Biochemist: The target is a response regulator receiver domain-containing protein from Nannocystis.

Target sequence: MPTILIIEDQSEIRGITAVLLRREGYIVEEARSGEEALTFLRHSDRDPCLILVDLMMPVLGDWDVVDALRDEDRILALPVVVLSAAHPKVAPPGIAAFVRKPIDFDLLLGLVRRYCGPGAGG

Starting minibinder: PTAEERRQAAIFDTSIYYGTFKNVVKLYERIVAEVGPGNVPPDVADVLRRARKMKAYYGAKLARLKA

The two are predicted to dock like this:
């Protein structure tokens, strides 16, 4: 069953996104920060098929989370999709996709299916 | 940063949250229409209720910031 890791500080957005993806048949792991996400990845037996990073997290600088994720060899191979209100002047290397906020959830689900395949069909 | 710069940053951030919850409401209202009101799963109903609350909260906040 494909697993998605969500990195989102805002609890309502994180929870709502998790419910949506679970209804689509994915296992969802939630992290409030890059640090929580790295802890999960380091202790998990299974790699997520996709990491979703919401860059409006007030605890860390926007790209510090992405940089931290990319410092791990194992994590470097995992697709990272960044959700941000701002387009970077220069896109960081190694991101699978960049999605502009406010989040269009139809577009988000399309990306999830692209990287994770269809969720477990009931 | 000046007071006006702080106000514009707050407007920007608040508009993003408002728009995100507006999109959640739109998606879940479509789900409700698809399944029929009498068939709405409890988790869908809960998300819609929470998203409407958050949309209203950020909508009001945005209006106050722009006033």
């Amino acid at each position: 069953m494909p697993t998605i890791l969500i990195i989102e500080d805002q609890s309502e957005i994180r929870g709502i996104t998790a419910v949506l993806l679970r209804r689509e048949g994915y296992i969802v792991e939630e992290a409030r920060s890059g640090e929580e996400a790295l802890t999960f990845l380091r202790h998990s037996d299974r790699d997520p098929c996709l990491i979703l990073v919401d860059l409006m997290m007030p605890v860390l600088g926007d790209w510090d989370v992405v940089d931290a994720l990319r410092d791990e060899d194992r994590i470097l191979a995992l697709p990272v999709v960044v959700l941000s209100a701002a387009h970077p002047k220069v896109a960081p290397p190694g991101i699978a996709a960049f999605v502009r906020k406010p989040i269009d959830f139809d577009l988000l689900l399309g990306l999830v299916r692209r990287y994770c395949g269809p969720g477990a069909g009931g | 940063p000046t007071a006006e710069e702080r106000r514009q940053a707050a407007i920007f951030d608040t508009s993003i949250y408002y728009g995100t919850f507006k999109n959640v409401v739109k998606l879940y209202e479509r789900i409700v229409a698809e399944v029929g009101p009498g068939n709405v799963p409890p988790d869908v109903a809960d998300v819609l209720r929470r998203a409407r609350k958050m949309k209203a909260y950020y909508g009001a906040k945005l209006a106050r910031l722009k006033a």

Structural biologist: All the structures and binding outcomes here are computed predictions, and none has been measured.

Biochemist: Tell me whether the binder gains or loses affinity with threonine in place of Asp13 and phenylalanine in place of Tyr28.

Structural biologist: It gains predicted affinity and becomes the working design. In the binder's first helix, Phe28 rests against target Leu20, which tyrosine only grazed, while Thr13 touches target Met56 less than aspartate did. Binder Asp43 also picks up target Val19. Less polar side chains may suit these greasy spots, but neither change can be credited alone.

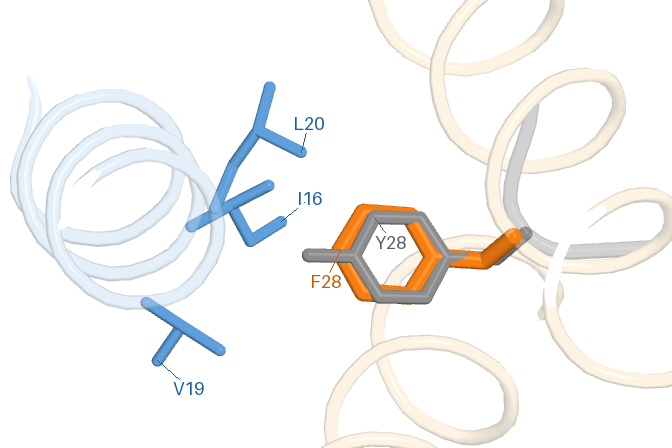
Phenylalanine (orange, new) in place of binder Tyr28 (gray, old), with target Ile16, Val19 and Leu20 in blue. Each close-up shows one of several predicted models, with close polar atoms joined by dashes; only those that persist from model to model count as bonds in the text.

Biochemist: Does arginine in place of Lys26 leave binding intact?

Structural biologist: Yes, predicted binding is essentially untouched. Neither side chain makes lasting contact with the target, and lysine stays.

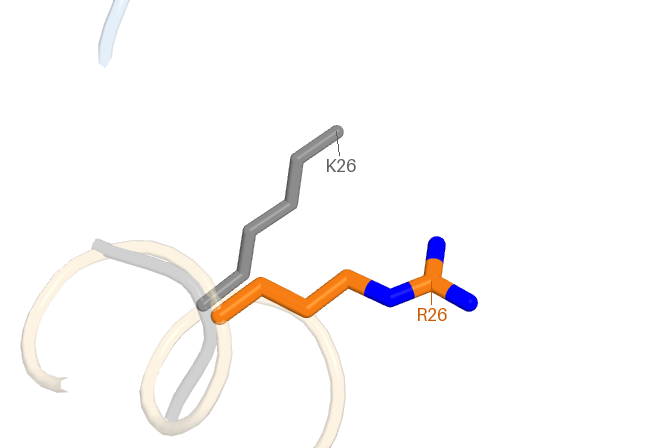
Arginine in place of binder Lys26, with no target residue close enough to draw.

Biochemist: If we put proline in place of Ala3, do we lose affinity?

Structural biologist: No, computed affinity is kept. Neither residue engages the target, and proline is often tolerated at the start of a helix. Alanine stays.

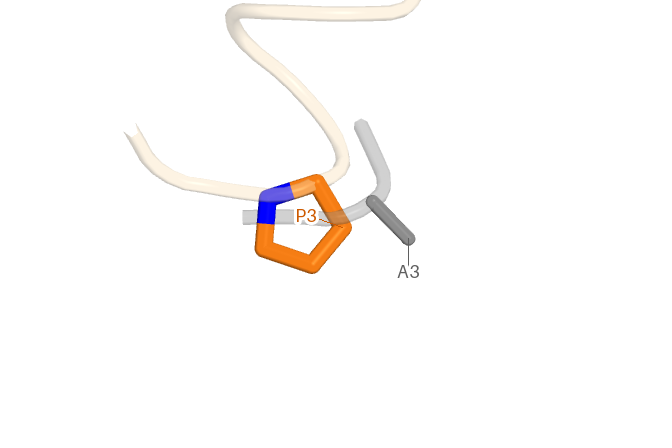
Proline in place of binder Ala3, with no target residue nearby.

Biochemist: Does serine in place of Pro41 gain or lose affinity?

Structural biologist: Neither, by prediction, so proline stays. Either residue in this loop only brushes target Arg23. Binder Asp43 loses its salt bridge to that arginine, and binder Ile16 leaves target Met56, at no evident cost.

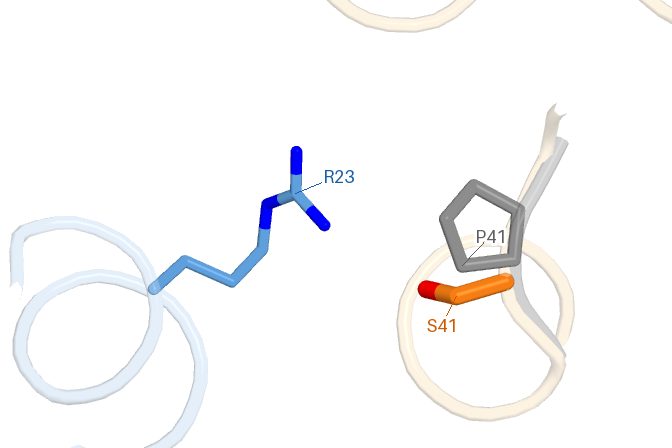
Serine in place of binder Pro41, beside target Arg23.

Biochemist: Is binding intact with leucine in place of Thr20 and phenylalanine in place of Arg30?

Structural biologist: No, predicted binding is severely impaired, and both are dropped. Thr20 nestles among target Ile13, Ile103 and Phe105, while Arg30 forms a salt bridge with target Asp106. The variant cannot be placed reliably, so its contacts are unknown. Leucine may crowd threonine's niche, but this step doesn't separate the changes.

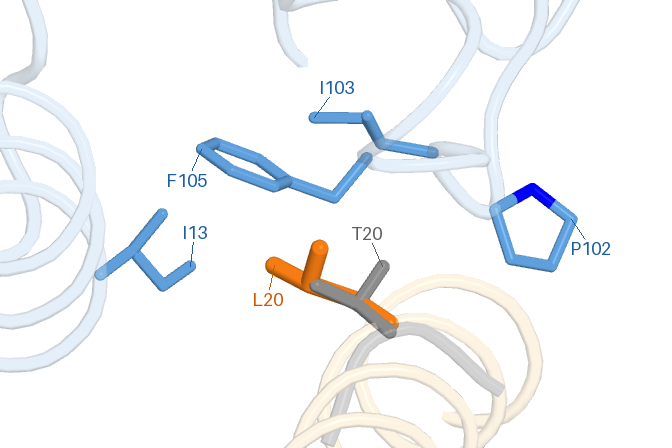
Leucine in place of binder Thr20, with target Ile13, Pro102, Ile103 and Phe105.

Biochemist: If we put aspartate in place of the binder's Ile16, do we lose affinity?

Structural biologist: Yes, modelled affinity falls, so isoleucine stays. It lies against target Met56, Ala85, Lys101 and Pro102. Aspartate keeps only the lysine, forming a salt bridge that apparently cannot repay the cost of putting a charge on this largely nonpolar patch.

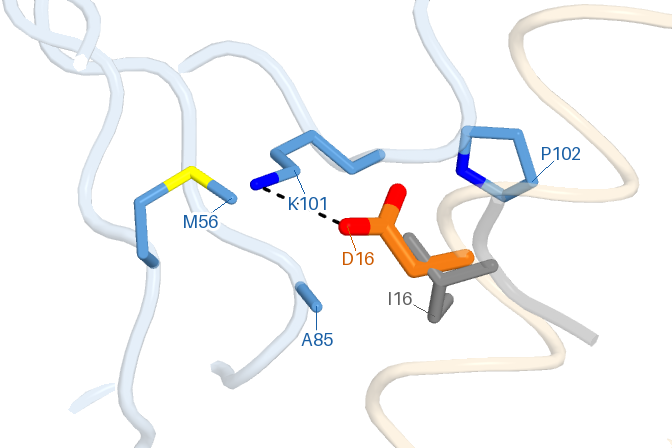
Aspartate in place of binder Ile16, with target Met56, Ala85, Lys101 and Pro102.

Biochemist: Tell me whether glycine in place of Val24 gains or loses affinity.

Structural biologist: It gains predicted affinity and joins the working design. Valine presses against target Ile16 and Phe105, which glycine scarcely reaches. Binder Phe28 now meets target Ile16, binder Ile31 meets target Arg23, and binder Arg50 lies along target Glu12. Binder Tyr17 loses target Gln10, and binder Asp43 loses its salt bridge. Glycine usually destabilizes helices, but removing bulk here may let its neighbours settle closer.

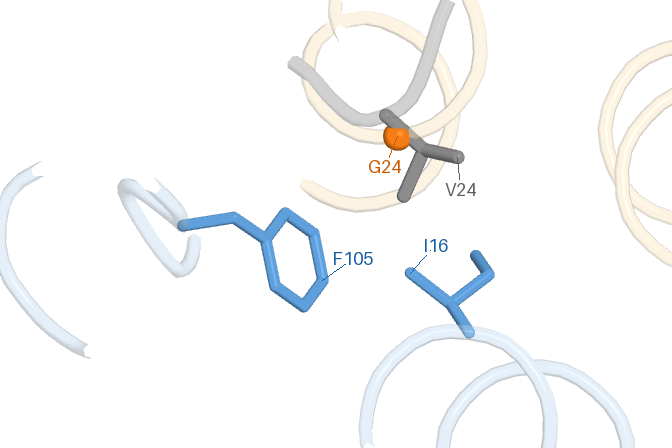
Glycine in place of binder Val24, with target Ile16 and Phe105.

Biochemist: Do threonine in place of Phe21 and tyrosine in place of Asn23 leave binding intact?

Structural biologist: No, computed binding is far weaker, and neither is kept. Phe21 covers target Glu12, Ile13 and Ile16. Asn23 hydrogen-bonds to the backbone of target Ile103 and touches target Phe105. Losing either the ring or that bond could matter, but the variant's placement is too uncertain to tell.

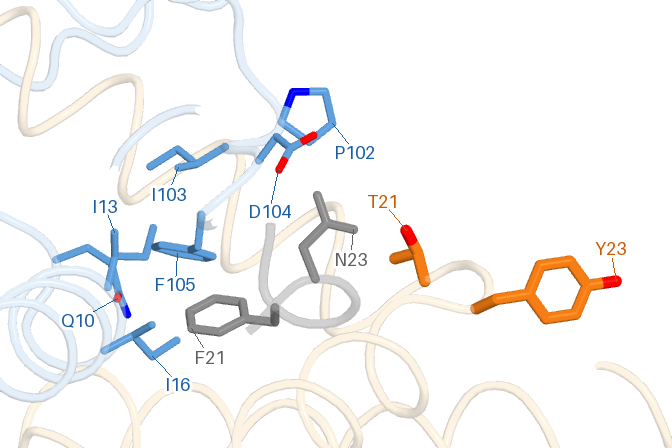
Threonine and tyrosine in place of binder Phe21 and Asn23, overlaid on the earlier design's pose near target Ile13, Ile16, Ile103 and Phe105.

Biochemist: With tyrosine in place of Val47, do we lose affinity?

Structural biologist: Yes, expected affinity falls, and valine stays. From the second helix, it contacts target Ile16 and Val19. Tyrosine adds target Gly15, but binder Phe28 loses target Leu20 and binder Ala51 loses target Ile16. The ring may prop the helices apart.

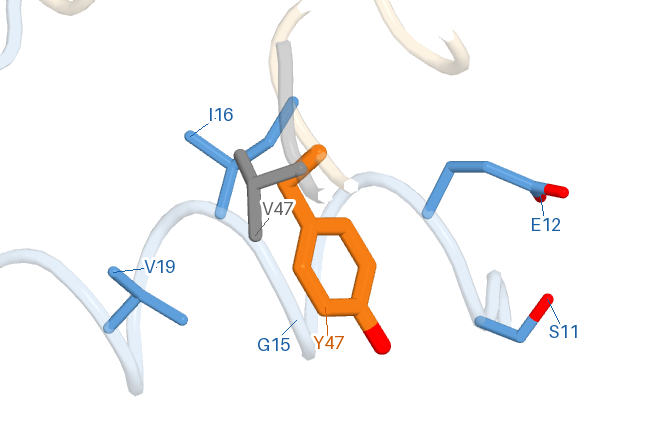
Tyrosine in place of binder Val47, with target Gly15, Ile16 and Val19.

Biochemist: Do we gain or lose affinity with aspartate in place of Thr13 and valine in place of Leu27?

Structural biologist: Neither; predicted affinity is about level, and the working design stands. Thr13 leans on target Met56, whereas aspartate just skims target Met57. The shorter Val27 keeps target Leu20 but gives up target Phe105. Those lost contacts appear dispensable here.

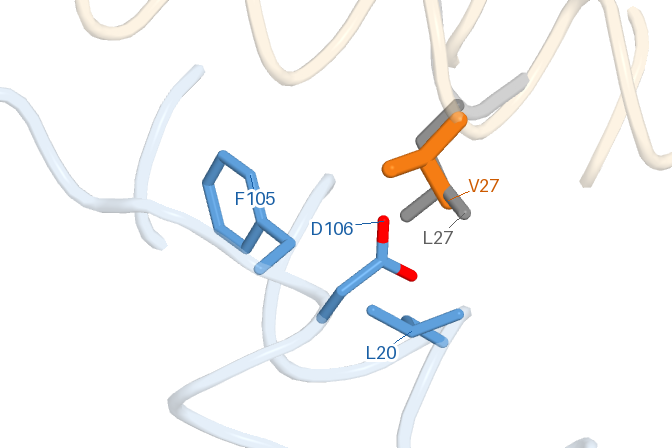
Valine in place of binder Leu27, with target Leu20, Phe105 and Asp106.

Biochemist: Do alanine in place of Gly24 and tyrosine in place of Phe28 leave binding intact?

Structural biologist: Yes, modelled binding hardly moves, and neither is adopted. Alanine's methyl fits against target Ile16 and Phe105. Phe28 lies across target Ile16, Val19 and Leu20; tyrosine keeps the valine contact and hydrogen-bonds to the backbone of the others. Binder Ala51 loses target Ile16, so gains and losses may cancel.

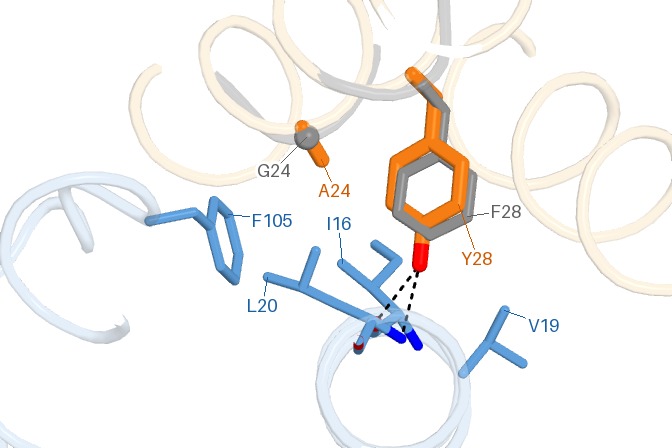
Alanine and tyrosine in place of binder Gly24 and Phe28, with target Ile16, Val19, Leu20 and Phe105.

Biochemist: If we put threonine in place of binder Ile16 and tyrosine in place of Phe28, do we lose affinity?

Structural biologist: No, predicted affinity is kept, though the pair isn't carried forward. Of isoleucine's partners, threonine retains only target Lys101. Tyrosine again bonds to the backbone of target Ile16 and Leu20. That may compensate, or neutral threonine may simply suit the patch better than aspartate.

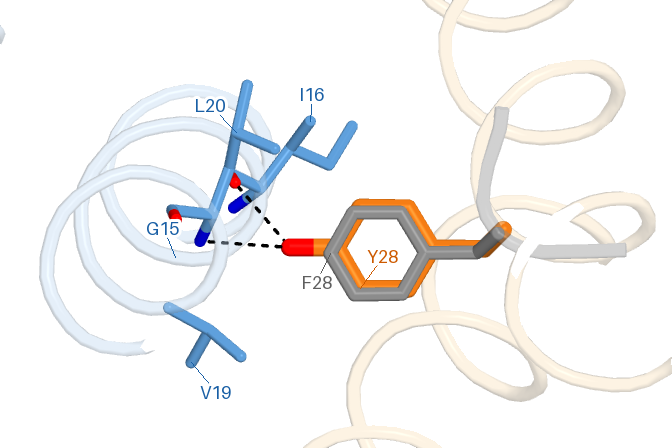
Tyrosine in place of binder Phe28, with target Gly15, Ile16, Val19 and Leu20.

Biochemist: Tell me whether glutamate in place of Arg30 gains or loses affinity.

Structural biologist: Neither; computed affinity is about the same, and arginine stays. The salt bridge to target Asp106 disappears with nothing replacing it, so it probably contributes little. That points to leucine at binder position 20 as the likelier cause of the earlier large loss.

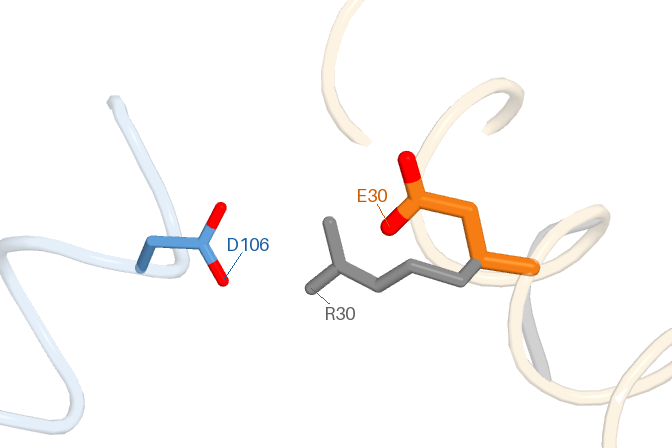
Glutamate in place of binder Arg30, with target Asp106.

Biochemist: Does histidine in place of Gly24 leave binding intact?

Structural biologist: No, it greatly impairs predicted binding, so glycine stays. Histidine reaches target Ile13, Ile16 and Phe105, but binder Thr20 loses its hold on target Ile103 and Phe105, including a backbone hydrogen bond. The ring seems to act as a wedge where glycine leaves room.

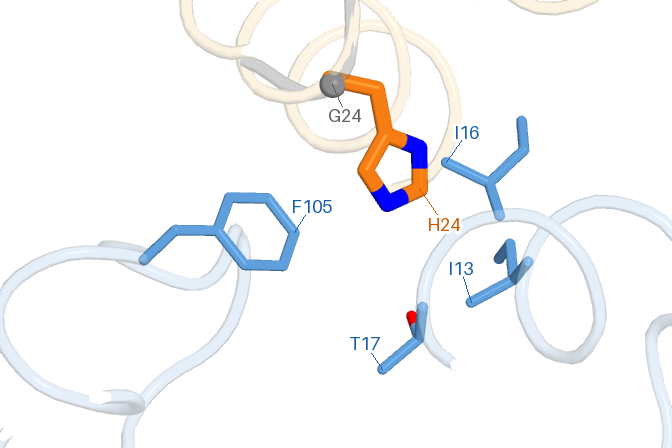
Histidine in place of binder Gly24, with target Ile13, Ile16, Thr17 and Phe105.

Biochemist: With glutamate in place of Lys55, do we lose affinity?

Structural biologist: No, modelled affinity holds. Neither charge at this second-helix position engages the target consistently. Lysine stays.

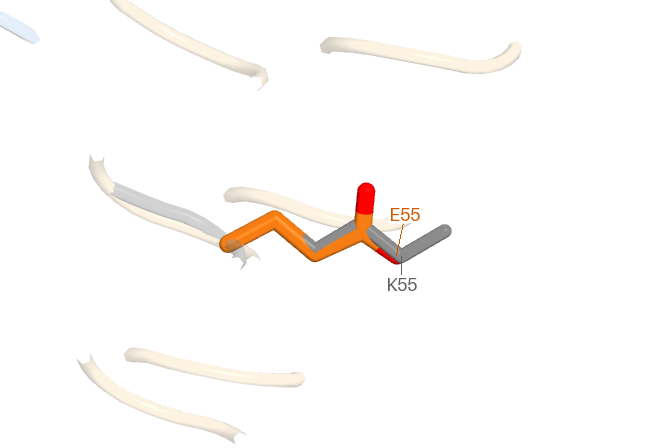
Glutamate in place of binder Lys55, with no target residue in drawing range.

Biochemist: Does affinity rise or fall with tyrosine in place of binder Ile16 and methionine in place of Thr20?

Structural biologist: Predicted affinity falls sharply, and both are dropped. Tyrosine hydrogen-bonds to target Asp54 and Lys101 but loses target Pro102. Methionine reaches target Lys101 and Pro102, giving up target Phe105 and threonine's bond to the backbone of target Ile103. Binder Ala51 also leaves target Ile16. Extra bulk and the missing hydroxyl are plausible causes, though neither change is isolated.

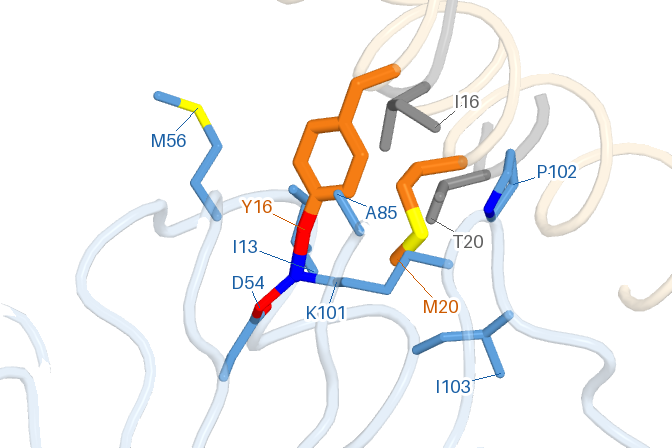
Tyrosine and methionine in place of binder Ile16 and Thr20, with target Asp54, Met56, Lys101, Pro102 and Ile103.

Biochemist: Which design is best overall?

Structural biologist: The one with threonine in place of Asp13, glycine in place of Val24 and phenylalanine in place of Tyr28. It is predicted to bind far better than the start, with a confidently modelled interface.

Its sequence: PTAEERRQAAIFTTSIYYGTFKNGVKLFERIVAEVGPGNVPPDVADVLRRARKMKAYYGAKLARLKA

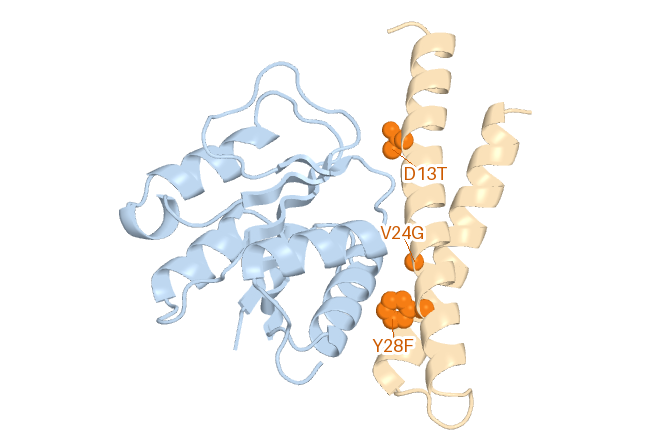
The final complex, with the target pale blue, the binder pale orange and side chains that differ from the start as orange spheres.

Biochemist: What does this target want from a binder?

Structural biologist: The predictions favor close, nonpolar cover of target Ile13, Ile16, Val19, Leu20 and Phe105, supplied by binder Tyr17, Phe21, Leu27, Phe28 and Val47. Alongside, binder Thr20 and Asn23 hydrogen-bond to the backbone of target Ile103. Binder Thr20, Phe21 and Asn23 look worth preserving, though the evidence comes from paired changes.

On the binder, position 24 does best small: glycine, or alanine when accompanied by Tyr28. Position 28 accepts phenylalanine or tyrosine in the combinations tried. Position 16 suits a modest, uncharged side chain, with isoleucine spanning the target loops around Met56 and Lys101.

The predictions disfavor aspartate at binder position 16, bulky rings at 24 and 47, and probably longer side chains at 20. The salt bridges to target Asp106 and Arg23 seem expendable, and a new contact appears to be a poor trade when it disturbs the close fit of its neighbours.